Editing a nanobody against a GreA/GreB C-terminal domain protein

The target is a transcription elongation factor GreA/GreB C-terminal domain-containing protein from Candidatus Hydrogenedentes.

Target sequence: MSTRQIVVTERDCETLHKRIELLTGGVDEDSWSSVRRLNEELNHATILHGEPVPDDVVTMNSSLILQDTQTHRERLCTLVYPGFLSGAPDHISVLSPLGTALLGSRVGETLVYEKDGGERRAVVVDIVYQPEAEGHAFL

Starting nanobody, numbered sequentially along the chain: DVQLQASGGGSVQAGGSLRLSCVASQNIFDRFPAGWYRQVPGSQRERVALIYKETIKYAGSVEGRFTISRDNAKNSIYLQMNNLKPEDSAVYYCRATYLDSYWGQGTQVTVSS

Here is the predicted structure of the unmutated complex.
Amino acid sequence: MSTRQIVVTERDCETLHKRIELLTGGVDEDSWSSVRRLNEELNHATILHGEPVPDDVVTMNSSLILQDTQTHRERLCTLVYPGFLSGAPDHISVLSPLGTALLGSRVGETLVYEKDGGERRAVVVDIVYQPEAEGHAFL
Amino acid sequence: DVQLQASGGGSVQAGGSLRLSCVASQNIFDRFPAGWYRQVPGSQRERVALIYKETIKYAGSVEGRFTISRDNAKNSIYLQMNNLKPEDSAVYYCRATYLDSYWGQGTQVTVSS
């Protein structure tokens, strides 16, 4: 299987592994499948070990504008850790199909993810907030 | 559904200033990304300025000359354009994005030599 190339910071990778370990003992079927897929992507990711983070990469807690390629509708997405969901419509869990596809993606990249039993395609049009670019990596 | 109304365009000589305004029908600018874009005929819209919470970004071609600001009490964003150049001539649009993107109608800026 061909794995897309993603770029992940060392901090995000370590935090995600830690959070995933805390969840593995009680997740439902959908969450378990997403955890496994996220782990596989992290295992093949290019990990930035203190290097500058490119400003066009979606990192954890980034906010971005996502465009559906079929409808051309755009929406704000904020990629969050599990357990930080606030009910806000723009918050996307990294464990969701879309969230897993967003992590490490680049502006201009077409993403493929599952929704409502079907395949969806979207593109990251812009990153409007990246913690690393703003000096907020600890938030 | 959100409605945006852009205004403040006009004609000015090079070196001059203009201030664009964009008023929203709802209070959205305090929490959602918003900005100004411009377009010349035959080209794609170019992002000129973005404001989202405390983050402000500018296109390199306007940095130092243009200032985006927000007044949440008036449901408005503004673009102060100083030291205008003929290449700044374009139709300017405001935009806000949450669960969809909303665009204002354009306002023409014309800068003569």

All structures and binding effects here are computed predictions, not experimental measurements.

1. What happens when the nanobody's Tyr52, in CDR2, changes to Arg? Result: the edit is predicted to impair binding. Tyrosine packs against target Ser63, Val128 and Tyr129. Arginine keeps the last two contacts and hydrogen-bonds to Ser63, but binder Lys57 loses its hydrogen bond to the backbone of target Ile127. A flexible, charged chain may suit this largely nonpolar patch less well than a ring.

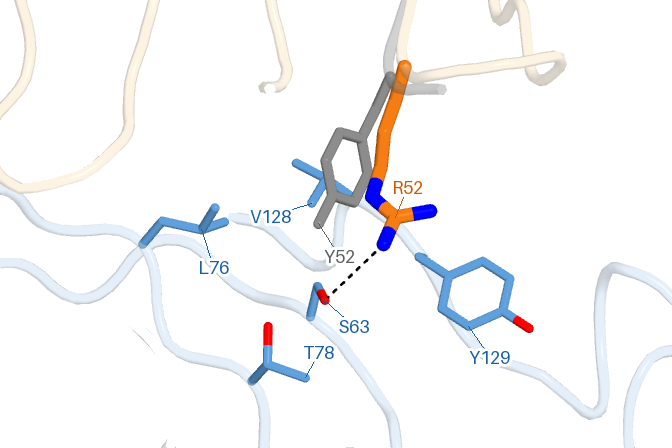
Tyr52 to Arg near target Ser63, Val128 and Tyr129, with the old side chain gray, the new one orange and target residues blue. Dashes in these pictures mark polar contacts in a single prediction; the discussion ignores those that don't recur across predictions.

2. How does editing Tyr98 to Ile in CDR3 turn out? Result: it is predicted to be very damaging. Tyrosine rests against the target's Pro89 and Asp90 loop while its backbone hydrogen-bonds to target Leu76. The variant has no reliable placement, so one can only infer that isoleucine lacks the flat face that suits a proline.

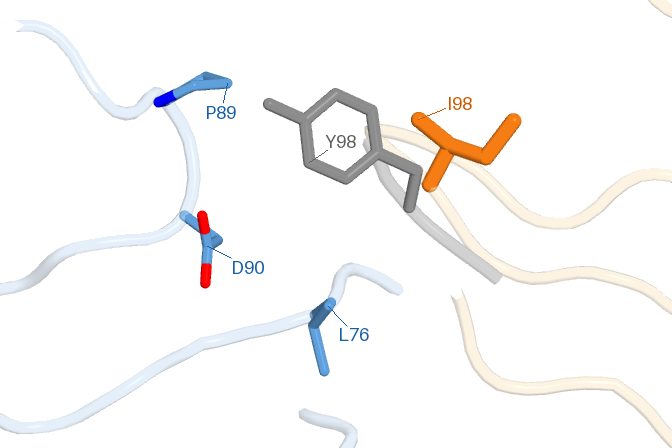
Tyr98 to Ile beside target Leu76, Pro89 and Asp90.

3. What about Tyr52 to Thr together with Arg95 to Val in CDR3? Result: the pair is predicted to destabilize the complex severely. The edits remove both the ring lying on target Val128 and Tyr129 and the charge that forms a salt bridge with target Glu74. No dependable pose emerges, and either loss could be responsible.

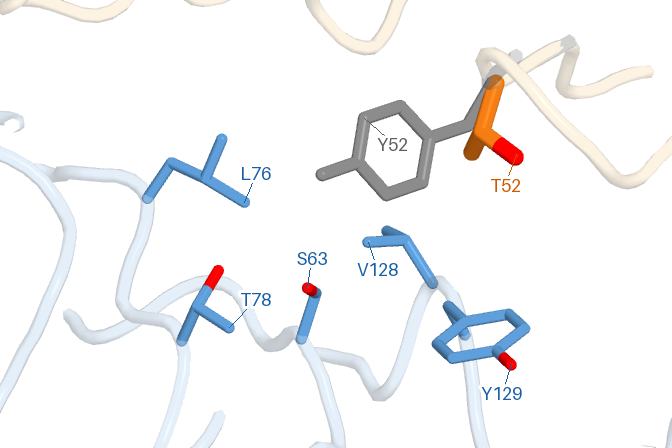
Tyr52 to Thr, laid onto the earlier design's pose, near target Ser63, Val128 and Tyr129.

4. What follows from two CDR3 edits, Thr97 to Val and Asp100 to Glu? Result: this variant is predicted to bind more tightly and becomes the best design so far. Valine keeps threonine's packing on target Ile65 and Arg75, and a methyl in place of a hydroxyl plausibly suits that contact. Glu100 only grazes the target, giving up aspartate's salt bridge with Arg73 and backbone hydrogen bond with Glu74. Binder Ser101 also loses a hydrogen bond to Glu74, while binder Tyr98 gains one to target Asp90. Neither edit can be credited alone.

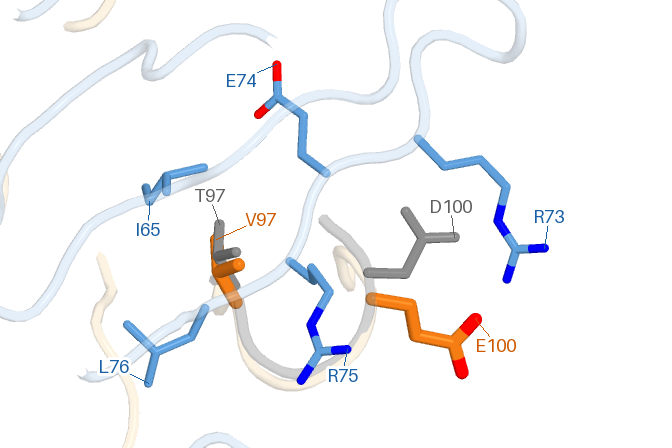
Thr97 to Val and Asp100 to Glu near target Ile65, Arg73, Glu74 and Arg75.

5. How does the design respond to Thr55 to Asn in CDR2 and Ser101 to Asp in CDR3? Result: the combination is predicted to be harmful. In the best design so far, Thr55 both packs against and hydrogen-bonds to Glu134, on a target helix. Asparagine keeps only the packing, which may explain the decline. Position 101 just brushes target Glu74 with either side chain.

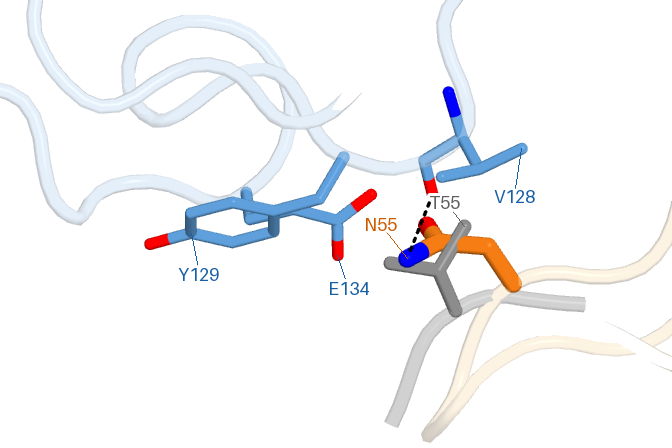
Thr55 to Asn near target Val128, Tyr129 and Glu134.

6. Suppose Thr55 to Asn comes with Leu99 to Val in CDR3? Result: much weaker binding is predicted. Asn55 makes only glancing contacts, with no hydrogen bond to target Glu134. Leucine packs on target Pro89, whereas the shorter valine merely skims target Glu74 and Arg75. Binder Val97 picks up target Leu76, but Tyr98 loses its hold on Leu76 and its hydrogen bond to Asp90, suggesting that the loop has shifted.

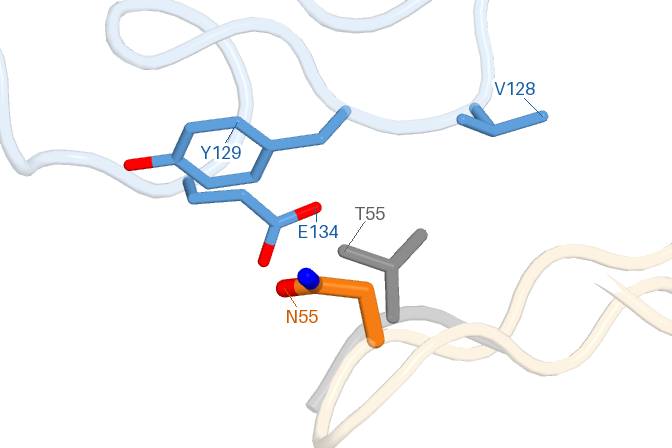
Thr55 to Asn, with target Val128, Tyr129 and Glu134 drawn.

7. What do Tyr52 to Trp and Glu100 back to Asp do? Result: together they are predicted to impair binding. Aspartate restores the salt bridge with target Arg73, and tryptophan trades target Tyr129 for Leu76. Meanwhile, binder Pro33 comes off target Val128, and Thr55 loses its hydrogen bond to Glu134. The larger ring may displace its neighbours, though its effect is not isolated.

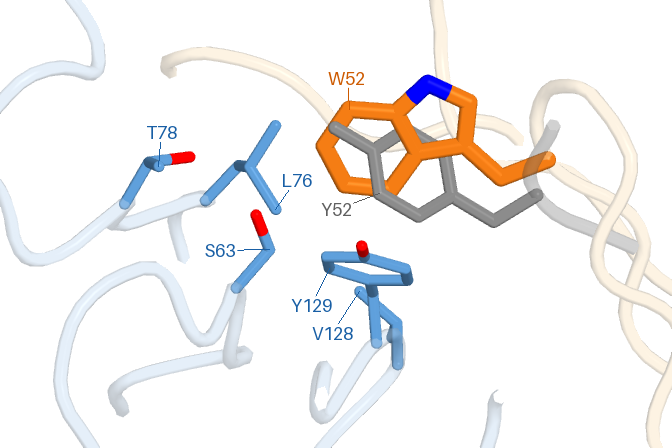
Tyr52 to Trp among target Ser63, Leu76, Val128 and Tyr129.

8. How does CDR3 take Leu99 to Tyr with Ser101 to Asn? Result: these edits are predicted to be highly damaging. Beforehand, leucine sits against target Pro89 and serine has little contact with target Glu74. Afterwards the nanobody cannot be placed with confidence, so contacts offer no explanation.

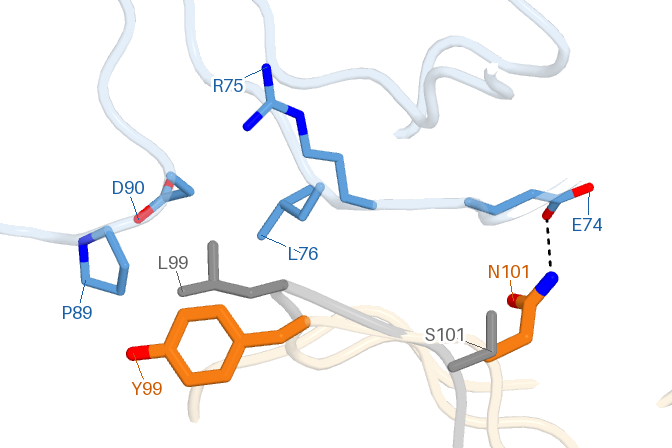
Leu99 to Tyr and Ser101 to Asn near target Glu74, Arg75 and Pro89.

9. What comes of Arg95 to Leu plus Leu99 to Asp? Result: the complex is predicted to be greatly destabilized. Leucine cannot form arginine's salt bridge with target Glu74, and aspartate puts a negative charge where a nonpolar chain meets target Pro89, next to acidic Asp90. Both are plausible costs, but the pose is too uncertain to check.

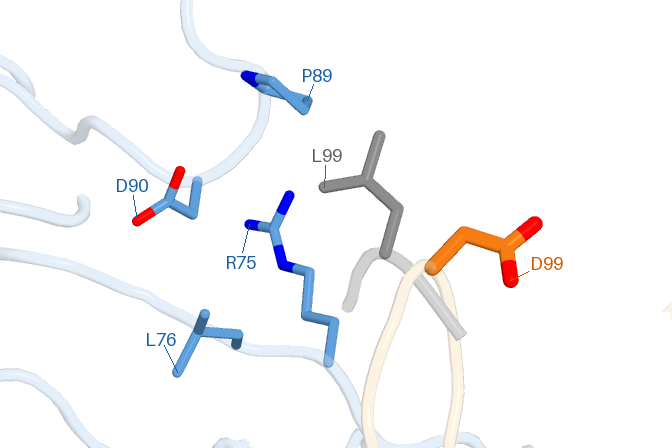
Leu99 to Asp near target Pro89 and Asp90.

10. What is the effect of Glu54 to Asp in CDR2 with Arg95 to Phe? Result: the variant is predicted to bind more weakly. Neither new residue keeps a consistent contact with the target. Glu54 has only a marginal contact with target His136 to lose, so Arg95's salt bridge with Glu74 seems the more important loss.

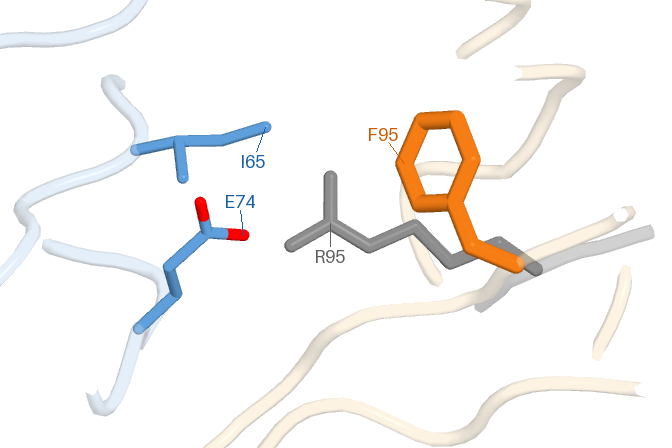
Arg95 to Phe near target Ile65 and Glu74.

11. How does Leu99 to Val fare by itself? Result: it is predicted to be very harmful. As in trial 6, valine leaves target Pro89 and only brushes Glu74 and Arg75. Binder Tyr98 loses its packing and backbone hydrogen bond with target Leu76, and Lys57 loses its bond to the Ile127 backbone. In this setting, leucine's reach appears to help seat the loop.

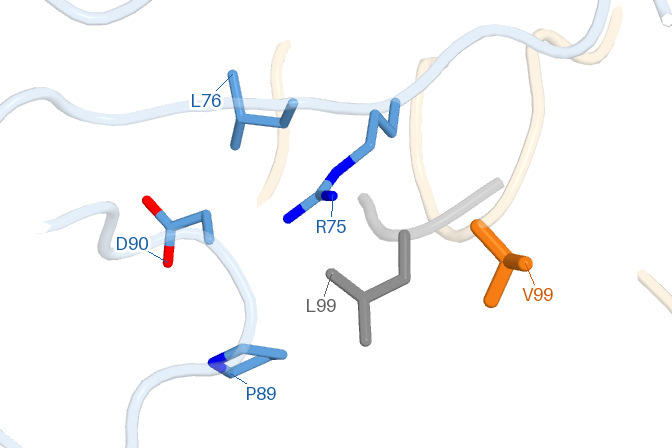
Leu99 to Val near target Arg75, Leu76 and Pro89.

12. And Leu99 to Val alongside Pro33 to Ala in CDR1? Result: the pair is predicted to improve binding, and it is carried forward. Proline packs on target Leu76 and Val128, which alanine scarcely reaches. Binder Tyr52 now contacts Leu76, and Val99 packs on target Pro89 and Asp90, although Thr55 loses its hydrogen bond to Glu134. Only Ala33 separates this variant from trial 11, so it accounts for the reversal, perhaps by making room for the loops to settle differently.

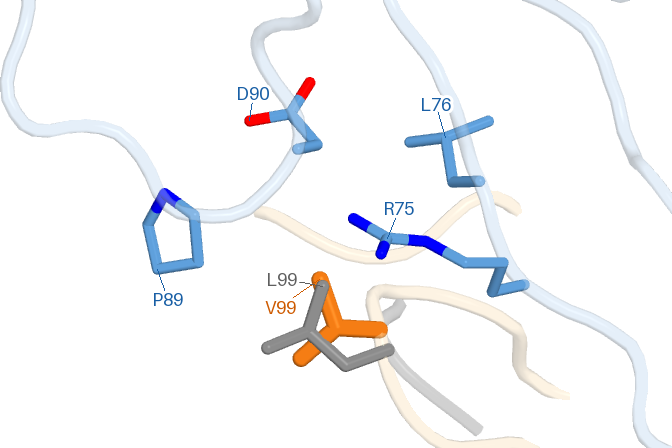
Leu99 to Val, with target Arg75, Leu76, Pro89 and Asp90 drawn.

13. Where do Tyr52 to His and Val99 to Tyr lead? Result: they are predicted to destabilize the complex. The smaller histidine keeps target Leu76 and Val128 but loses Ser63 and Tyr129. Tyr99 keeps target Pro89 but loses Asp90. Binder Ser101 regains hydrogen bonds with target Glu74, apparently too little to offset the reduced packing.

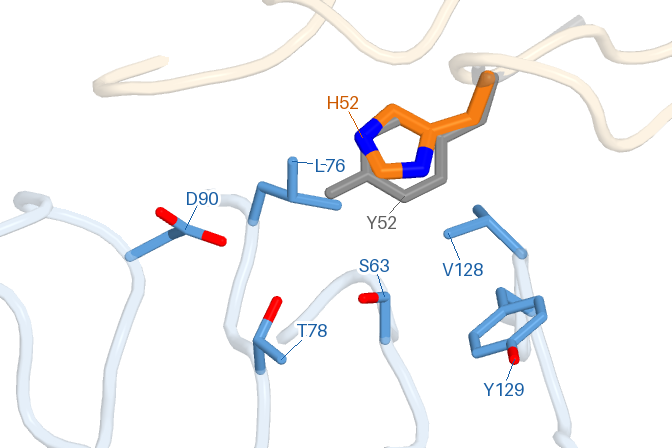
Tyr52 to His near target Ser63, Leu76, Val128 and Tyr129.

14. What if Ala33 changes to Ser and Leu50, in CDR2, to Tyr? Result: weaker binding is predicted. Serine, like alanine, makes only light contact. Tyr50 keeps leucine's packing on target Val128 and adds hydrogen bonds to the Ile127 and Val128 backbone, while binder Tyr52 gains one to target Ser63. However, binder Lys57 loses a salt bridge with target Asp126. That loss, or the cost of burying polar groups, may outweigh the new bonds.

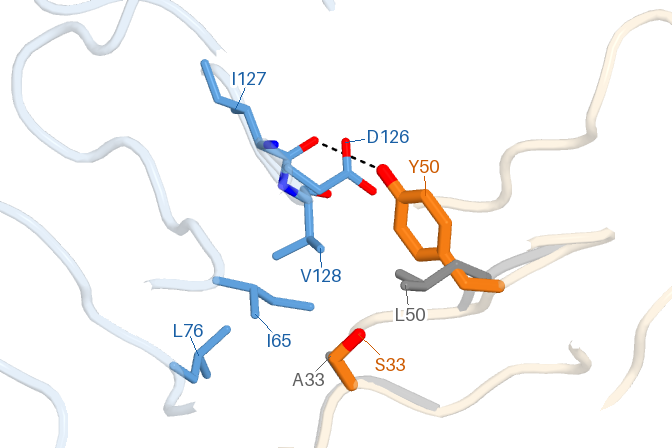
Leu50 to Tyr and Ala33 to Ser near target Leu76, Asp126, Ile127 and Val128.

15. What does Ser101 to Asp do on its own? Result: the edit is predicted to be advantageous and is kept. Serine hardly meets target Glu74, while aspartate places a like charge close to it. That would normally repel, so the contacts do not explain the gain. The outcome casts suspicion on Asn55 in trial 5, although the surrounding sequence differs.

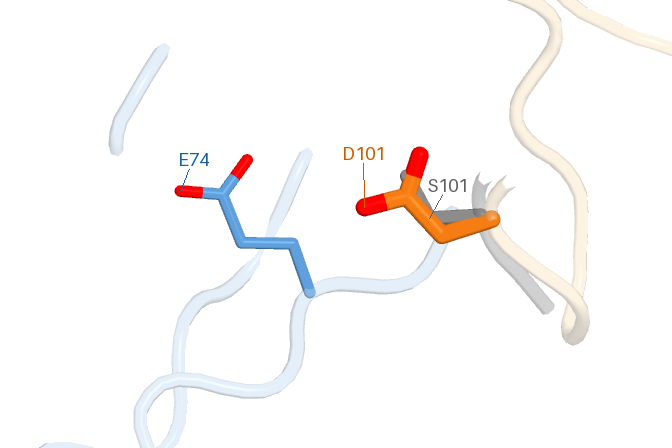
Ser101 to Asp beside target Glu74.

The best design overall comes from trial 15 and carries Pro33 to Ala, Thr97 to Val, Leu99 to Val, Asp100 to Glu and Ser101 to Asp. It is predicted to bind much more tightly than the starting nanobody, with a confidently modelled interface.

Final sequence: DVQLQASGGGSVQAGGSLRLSCVASQNIFDRFAAGWYRQVPGSQRERVALIYKETIKYAGSVEGRFTISRDNAKNSIYLQMNNLKPEDSAVYYCRAVYVEDYWGQGTQVTVSS

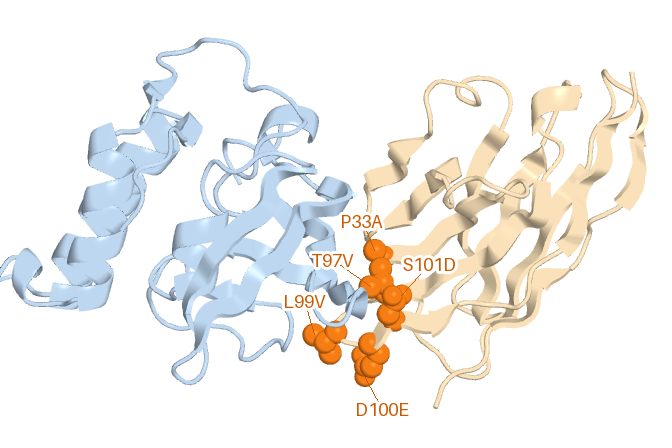
The whole final complex, with the target pale blue, the binder pale orange and side chains that differ from the start as orange spheres.

For this target, the predictions favor nonpolar packing flanked by salt bridges. Binder Tyr52 covers target Ser63, Leu76, Val128 and Tyr129, with Leu50 also on Val128 and Thr55 against Glu134. Binder Tyr98 lies on target Pro89 and Asp90 and pairs its backbone with Leu76. Compact nonpolar side chains suit binder position 97, against Ile65 and Arg75, and position 99, against Pro89, but Val99 is favored only with Ala33.

Positive side chains face the target's acids: binder Arg95 meets Glu74, while framework Arg47 and CDR2 Lys57 meet Asp126. Glu100 and Asp101 belong to the favored design without a clear structural reason.

The predictions argue against replacing Tyr52 or Tyr98. They also disfavor removing the charge at 95, putting Asn at 55, or placing Tyr or Asp at 99, though those edits appear only in pairs. Extra hydrogen bonds are no guarantee of a predicted gain when existing packing or salt bridges are lost.